Nanobody variants against ribonuclease VapC9

The target is the archaeal ribonuclease VapC9: MKIILDTNALMVPVQFGVDIFSELSSLNFDEYLVPSGVVRELKGIASSGHGLDQNAARVALSIVPRFRIIETVGAVDDAILRLAIEIGAAVFTNDSELLRRLRDCGVNVVYMRQRSYLESIP

The starting nanobody, numbered sequentially along its chain: EVQLVESGGGLVQPGGSLTLSCAASGSTFPIFWMAWYRQAPGKKRELVAGITISGETGYADSVKGRFTISRDNAKNSVYLQMNSLRAEDTAVYYCAVIYPDEDLNPHWGQGTLVTVSS

This is the structural model for those sequences.
């Protein structure tokens, strides 16, 4: 199954110490997609951020070239929603507003529960 | 597979100091990111401090100004200097690392117990 990774999803392994790719594999996701807008957000955090968020963004960027990067335009949340509908992909996000918008459109959402494990809706 | 060995935990009085050490072995790649997490009884694991291969550090708000993370790239080792220890710092402390060639999955040590008690 295909899943789109949001900026906050790629920062989870550092921020919370969660093995997200093992978790995603156990939920039957094997194709990981990264919108180009997400890469730009990570670069912004890595260059102008500080502390643990900067650490998380720099670690995430070290492995982004290994994913399928999809060119997107406009606001990142809007682009994620359009892409998920267009290609029938799930979305991994911890942004509660984006999660709500995705659920309202019938998109499958993966999110981190209790800062420790991943859960899907439906 | 990398092997992580933590040391330096123990019993210390409030206001005291400890230095935690973690040595990584078995890696054929530079370790991009090294960190300390902790887990207190009945609580979720939390990130305490991290350091990148280029020396950029970050700290949880609860430990800023009291804890200092450092690394020795030649030894693949990471250190946590803990000063002004408080009872709330009592936890099992875990060393963790991430490689550039990993799927962002942290590799964990076995943990070392720090107890801050009068």
């Amino acid at each position: 199954m295909k899943i789109i990774l949001d900026t906050n999803a790629l920062m989870v392994p550092v921020q919370f110490g969660v093995d997200i790719f093992s978790e995603l594999s156990s939920l039957n996701f094997d194709e990981y997609l990264v919108p180009s807008g997400v890469v730009r957000e990570l670069k912004g955090i890595a260059s102008s951020g500080h502390g643990l968020d900067q650490n998380a963004a720099r670690v995430a960027l070290s492995i982004v070239p290994r994913f399928r990067i999809i060119e997107t335009v406009g606001a990142v949340d809007d682009a994620i929603l359009r892409l998920a509908i267009e290609i029938g992909a799930a979305v991994f996000t911890n942004d509660s507003e984006l999660l709500r918008r995705l659920r309202d459109c019938g998109v499958n959402v993966v999110y981190m529960r209790q800062r420790s494990y991943l859960e899907s809706i439906p | 597979e990398v092997q992580l060995v933590e040391s330096g935990g123990g019993l210390v009085q409030p206001g005291g100091s400890l230095t935690l050490s973690c040595a990584a072995s078995g890696s054929t790649f530079p370790i991009f990111w090294m960190a300390w997490y902790r887990q207190a009884p009945g609580k979720k694991r939390e990130l305490v401090a991290g350091i990148t291969i280029s020396g950029e550090t970050g700290y949880a708000d609860s430990v800023k100004g009291r804890f200092t993370i450092s690394r020795d790239n030649a030894k693949n080792s990471v250190y946590l200097q803990m000063n002004s220890l408080r009872a709330e710092d009592t936890a099992v402390y875990y060393c963790a690392v991430i490689y550039p060639d990993e799927d962002l999955n942290p590799h964990w040590g076995q943990g070392t117990l720090v107890t801050v008690s009068s």

All structures here are computed, so read every effect on binding as a prediction rather than a measurement.

1. What does the mutation F29S, in the binder's CDR1, do to the starting design? It is favored by the calculation and becomes the running best. Neither side chain has a lasting contact with the target, so the contacts offer no direct explanation. Elsewhere, binder R45 gains a hydrogen bond to the backbone of target G17, and binder L104 loses contact with target A60.

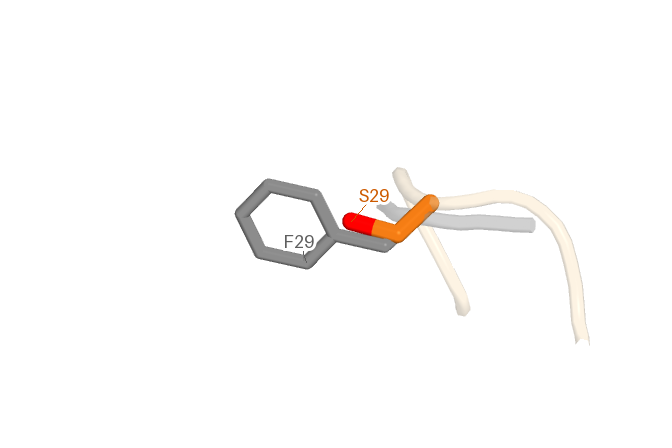
F29S, with no target residue near enough to draw; close-ups show the old side chain in gray, the new one in orange and target residues in blue. Throughout, dashed lines are the polar contacts of just the one model drawn; a bond that most other predictions lack is treated as absent in the text.

2. How does G58Y, in CDR2, compare with the running best? It underperforms badly in silico. The glycine only grazes target G51, L52 and N55, and with tyrosine the model cannot place the binder reliably. A ring may not fit where the binder's backbone comes this close.

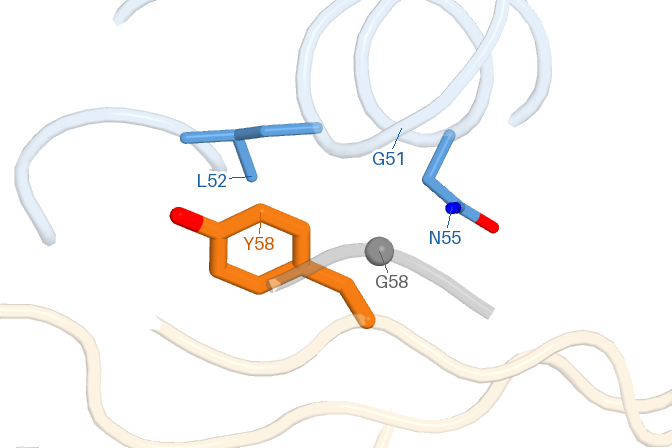
G58Y beside target G51, L52 and N55.

3. What follows from W33I in CDR1? By the model, binding becomes far less likely. The tryptophan rests against target V14, N55 and V59, whereas the isoleucine variant has no dependable binding position. Isoleucine is also hydrophobic, but probably cannot span the two valines as a broad ring does.

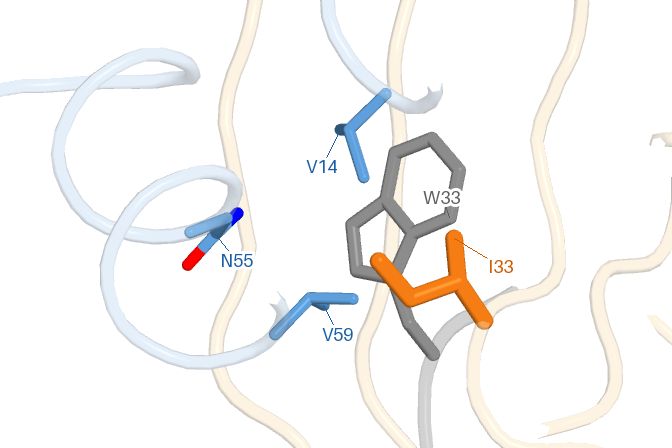
W33I with target V14, N55 and V59.

4. How does the design respond to L104A in CDR3? Predicted binding is about the same, and the running best keeps its leucine. That side chain touches target P13, F21, V59 and I63, while alanine reaches only I63. Filling this hydrophobic patch from position 104 apparently adds little overall.

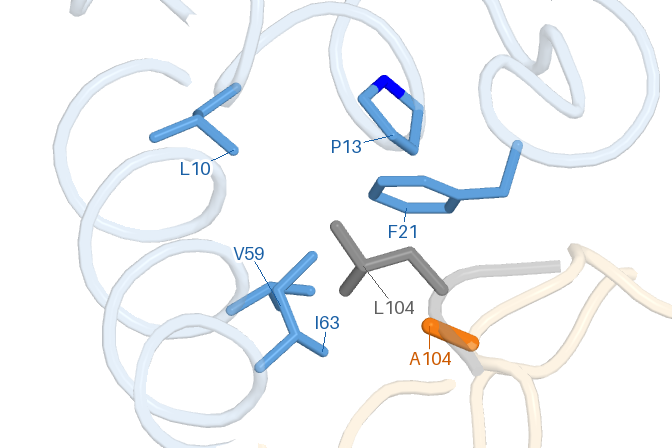
L104A among target L10, P13, F21, V59 and I63.

5. What is the effect of G50L in CDR2? The calculation strongly disfavors it. The glycine lies at the edge of contact with target L52 and N55, and the leucine variant yields no convincing complex. Although leucine could in principle pair with target L52, there seems to be no room for it.

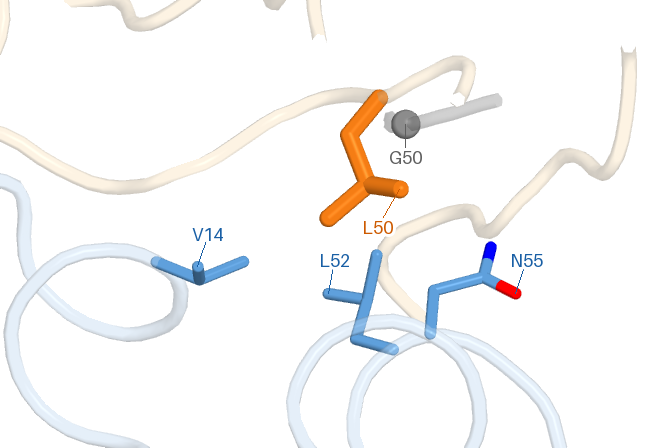
G50L near target V14, L52 and N55.

6. How does P106Y, in CDR3, fare? It is far less likely to bind, by the model. Proline sits against target G17; tyrosine keeps that contact, adds target P13 and D19, and hydrogen-bonds to the P13 backbone. However, binder F32 leaves target R58 and V59, and binder R45 loses its bond to target G17. Accommodating the ring may disturb the wider fit.

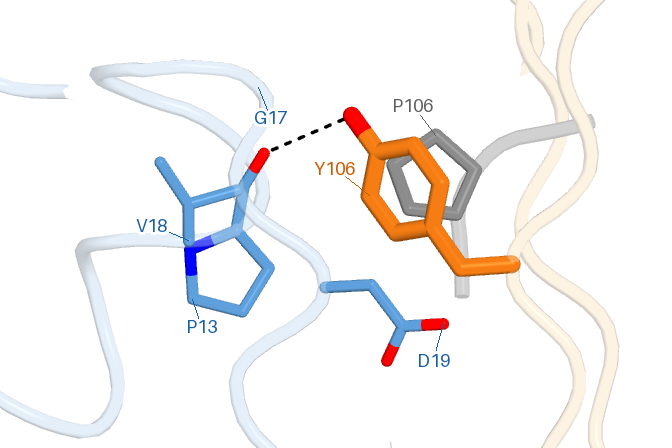
P106Y with target P13, G17, V18 and D19.

7. What happens with W33V in CDR1? This variant underperforms by a wide margin in silico. Without the ring that covers target V14, N55 and V59, no reliable arrangement emerges. Together with round 3, this suggests that a small, branched hydrophobic side chain cannot stand in for tryptophan.

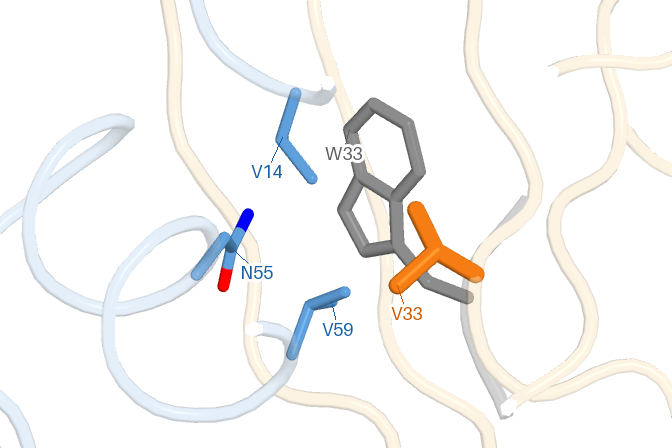
W33V beside target V14, N55 and V59.

8. What comes of G58H+E102W+L104W, spanning CDR2 and CDR3? The set is heavily disfavored by the calculation. Beforehand, binder G58 skims the surface around target L52, the backbone of binder E102 hydrogen-bonds to target R66, and binder L104 occupies the hydrophobic patch. Afterward, the binder's placement is uncertain. Round 2 makes G58H a suspect, but either tryptophan could contribute.

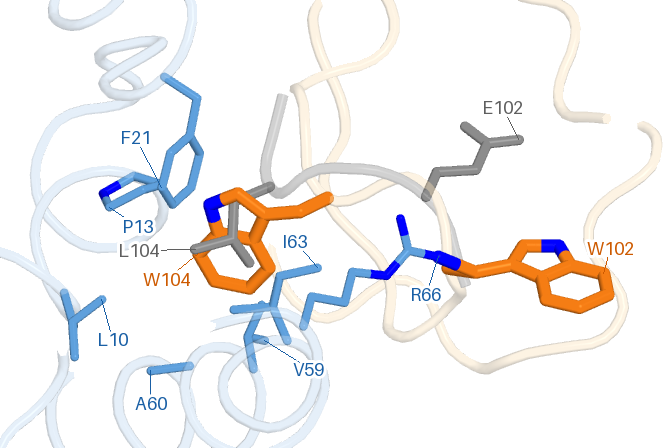
L104W and E102W with target residues including P13, F21, I63 and R66.

9. Where does G58N, in CDR2, leave the design? The model makes it much less likely to bind. Glycine's light contact with target G51, L52 and N55 gives way to a complex too uncertain to interpret. Even a modest polar side chain is costly, which points to tight space or a backbone shape that needs glycine.

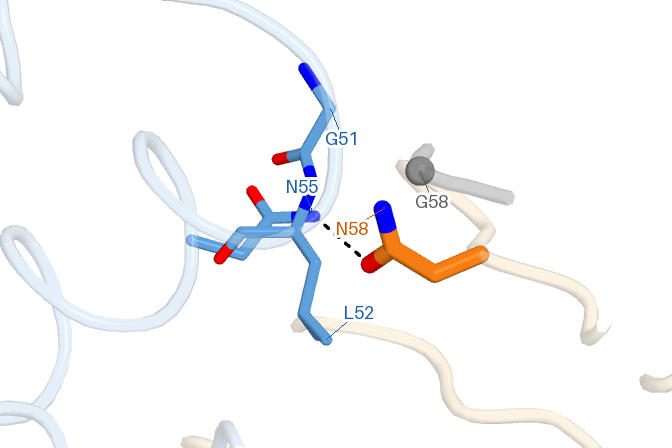
G58N near target G51, L52 and N55.

10. How does T57V+P100D+L104H, in CDR2 and CDR3, perform? It underperforms in silico. Valine, like threonine, brushes target G51 and N55, while aspartate gives up proline's faint contact with target S62. Histidine keeps target I63 and hydrogen-bonds to R66, but loses P13, F21 and V59. Binder W108 also gains a bond to target G17, and binder F32 leaves target R58. The new hydrogen bonds evidently do not offset the costs, which cannot be assigned to one mutation.

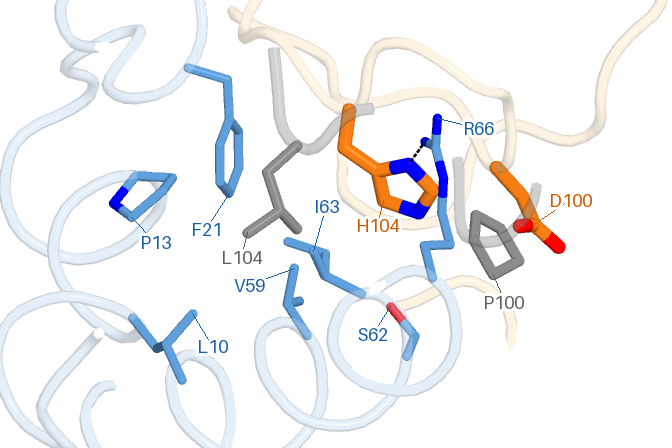
L104H and P100D with target residues including F21, S62, I63 and R66.

11. What does Y99K+D103K+L104A do in CDR3? It outperforms the running best in silico, and all three mutations are carried forward with F29S. Position 99 has no stable target contact either way. The light contacts of position 103 move from target I63 and R66 to D19 and F21, and alanine keeps only target I63. Elsewhere, the backbone of binder I51 gains a hydrogen bond to target N55, and binder I98 meets target P13. Positive charge may suit the area near target D19, but neither lysine is tested alone, and L104A alone is neutral in round 4.

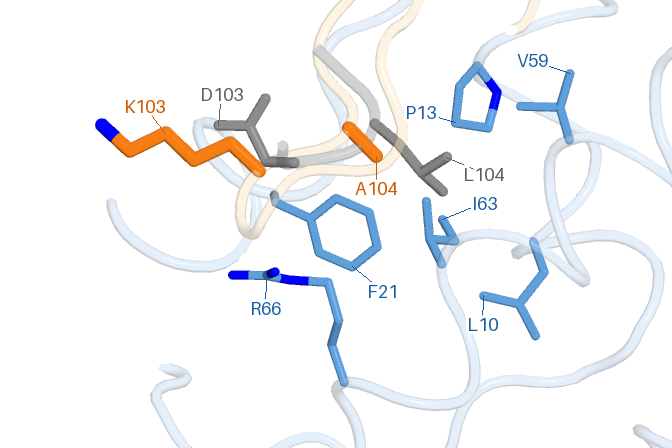
L104A and D103K with target residues including P13, F21, I63 and R66.

12. What is the outcome of G50K+E56D+G58L in CDR2? Binding is far less likely, by the model. Binder E56 forms a salt bridge with target R58 and a backbone hydrogen bond with target N55, while both glycines lie close to target L52. The variant has no trustworthy placement. The shorter aspartate might weaken the salt bridge, though earlier rounds suggest that replacing either glycine could be enough.

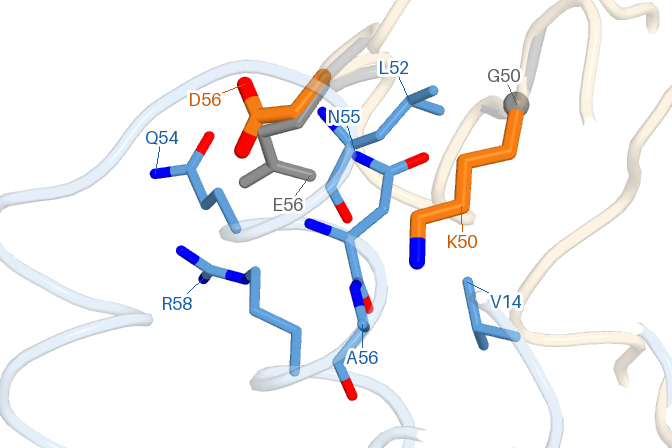
G50K and E56D, overlaid on the earlier design's pose, with target residues including L52, N55 and R58.

13. How does the calculation judge P106W in CDR3? It disfavors the mutation. Proline now touches target G17, V18 and D19, and tryptophan trades V18 for P13. Binder W33 and I51 lose their hydrogen bonds to target N55, and binder I98 parts from target P13. As with tyrosine, a large ring here seems to unsettle other parts of the interface.

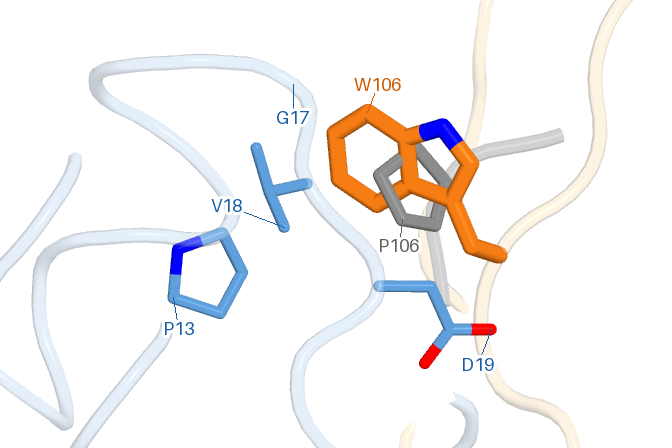
P106W beside target P13, G17, V18 and D19.

14. What does F32V, in CDR1, mean for the design? The computed result is essentially unchanged. Phenylalanine lies against target R58, V59 and S62, whereas valine only skims S62. Binder I51, I98 and A104 lose contacts too, so these interactions appear dispensable in this setting. The running best retains F32.

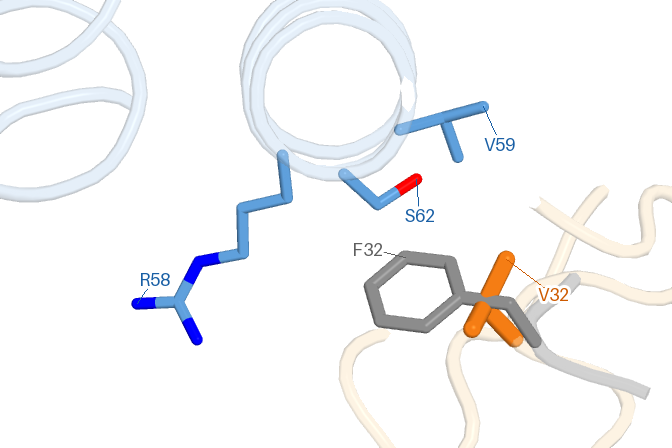
F32V with target R58, V59 and S62.

15. How does T57R+E102K+A104R, across CDR2 and CDR3, compare? It underperforms severely in silico. Binder R57 just reaches target N55, binder K102 loses glutamate's slight contact with target R66, and binder R104 leaves target I63 to graze D19 and F21. The whole binder shifts, losing F32's contacts with target R58 and V59 and W33's bond to target N55. Repulsion from the target's arginines or added bulk could be responsible, but the mutations cannot be separated.

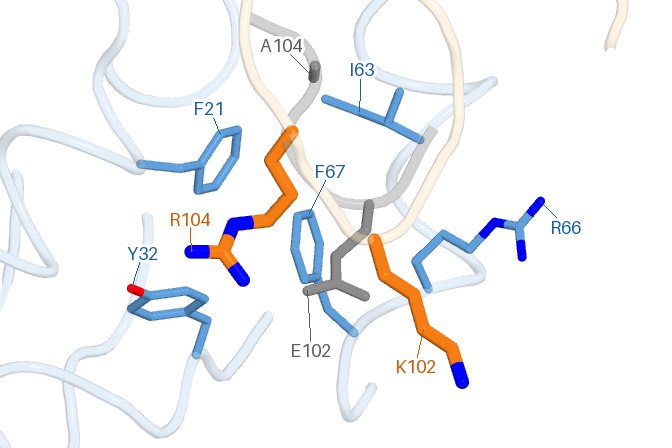
A104R and E102K near target F21, Y32, I63, R66 and F67.

16. What results from N105K in CDR3? The variant is more likely to bind, by the model, and becomes the running best. Both asparagine and lysine lie against target D19, and binder A104 gains contact with target P13. A positive side chain plausibly complements the aspartate, although no salt bridge is seen.

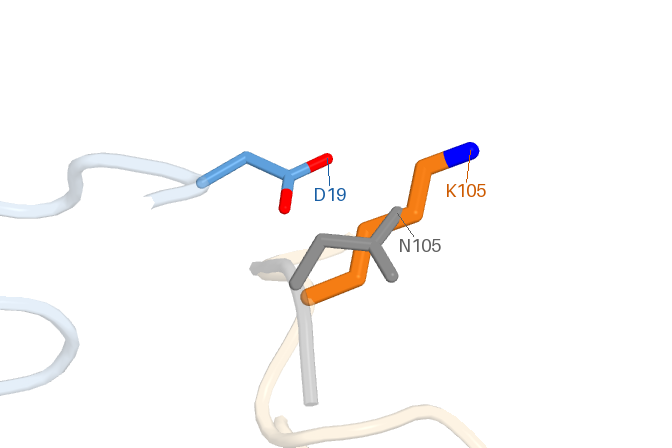
N105K beside target D19.

17. How does G58L, in CDR2, fare on its own? It is sharply disfavored by the calculation. Glycine's close approach to target G51, L52 and N55 is replaced by no clear binding arrangement. Aromatic, polar and aliphatic replacements all behave alike, suggesting that the absence of a side chain is what matters.

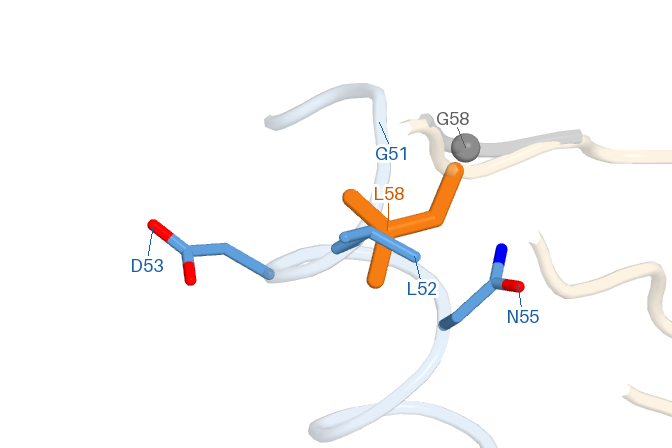
G58L, overlaid on the earlier design's pose, with target G51, L52, D53 and N55.

18. What happens with K103L in CDR3? It runs about level in silico and is not carried forward. Lysine touches target F21; leucine also reaches target R66 and F67, while binder P100 loses target S62. The broader contact brings no clear benefit, and a positive charge at 103 appears unnecessary, at least with binder K105 present.

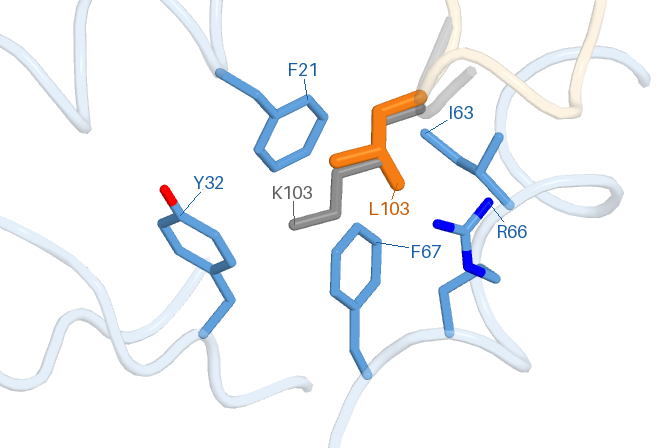
K103L among target F21, Y32, I63, R66 and F67.

19. What is the effect of Y59A in CDR2? By the model, binding is about as likely as before, and the running best keeps tyrosine. Both residues make only glancing contact with target L52, so the ring probably contributes little. The backbone bond from binder I51 to target N55 disappears without evident cost.

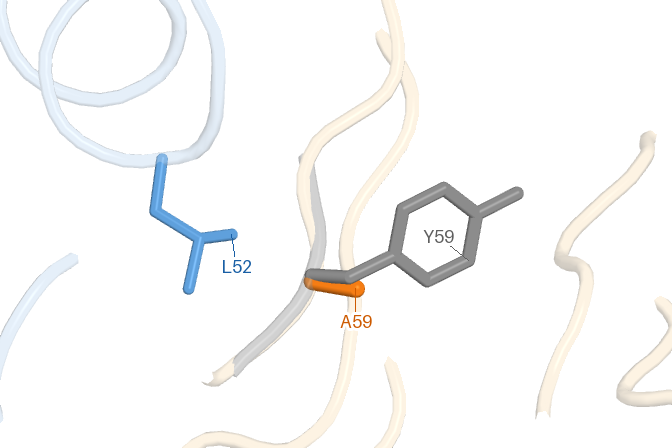
Y59A near target L52.

The best design overall is the round 16 variant, F29S+Y99K+D103K+L104A+N105K, which far outperforms the start in silico and has a confidently modeled interface. Its sequence is: EVQLVESGGGLVQPGGSLTLSCAASGSTSPIFWMAWYRQAPGKKRELVAGITISGETGYADSVKGRFTISRDNAKNSVYLQMNSLRAEDTAVYYCAVIKPDEKAKPHWGQGTLVTVSS

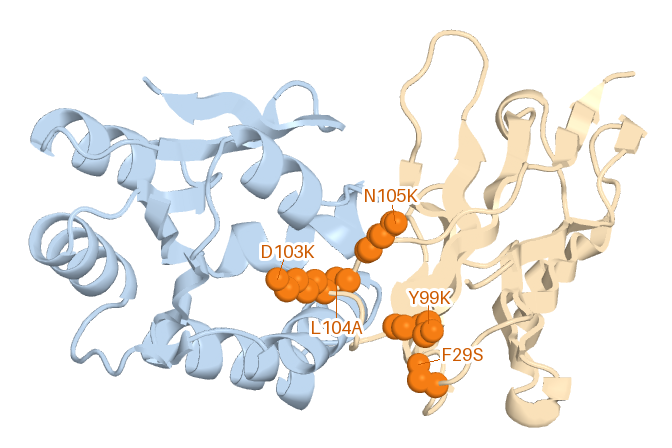
The whole final complex, with the target in pale blue, the binder in pale orange and side chains that differ from the start as orange spheres.

Against VapC9, the predictions favor a binder with tryptophan at 33, covering target V14 and V59 and hydrogen-bonding to N55, and with glycines at 50 and 58, where CDR2 passes close to target L52 and N55. Binder E56 pairs with target R58. In the framework, binder Y37 and R45 bond to the backbone of target V14 and G17, respectively, while binder L47 and W108 add packing. None of these five is varied alone, so their importance is inferred from contacts.

In CDR3, the predictions favor lysine at 105 beside target D19 and proline at 106 against target G17, V18 and D19. Position 103 accepts lysine or leucine against target F21, and 104 accepts alanine or leucine against target I63. Serine is preferred to phenylalanine at binder position 29 without any steady target contact, while the rings at 32 and 59 each appear optional. The calculations argue against side chains at 50 or 58, small branched replacements for W33 and large aromatics at 106. They also give no support to adding positive charge indiscriminately, since it is strongly disfavored at binder positions 57, 102 and 104 together.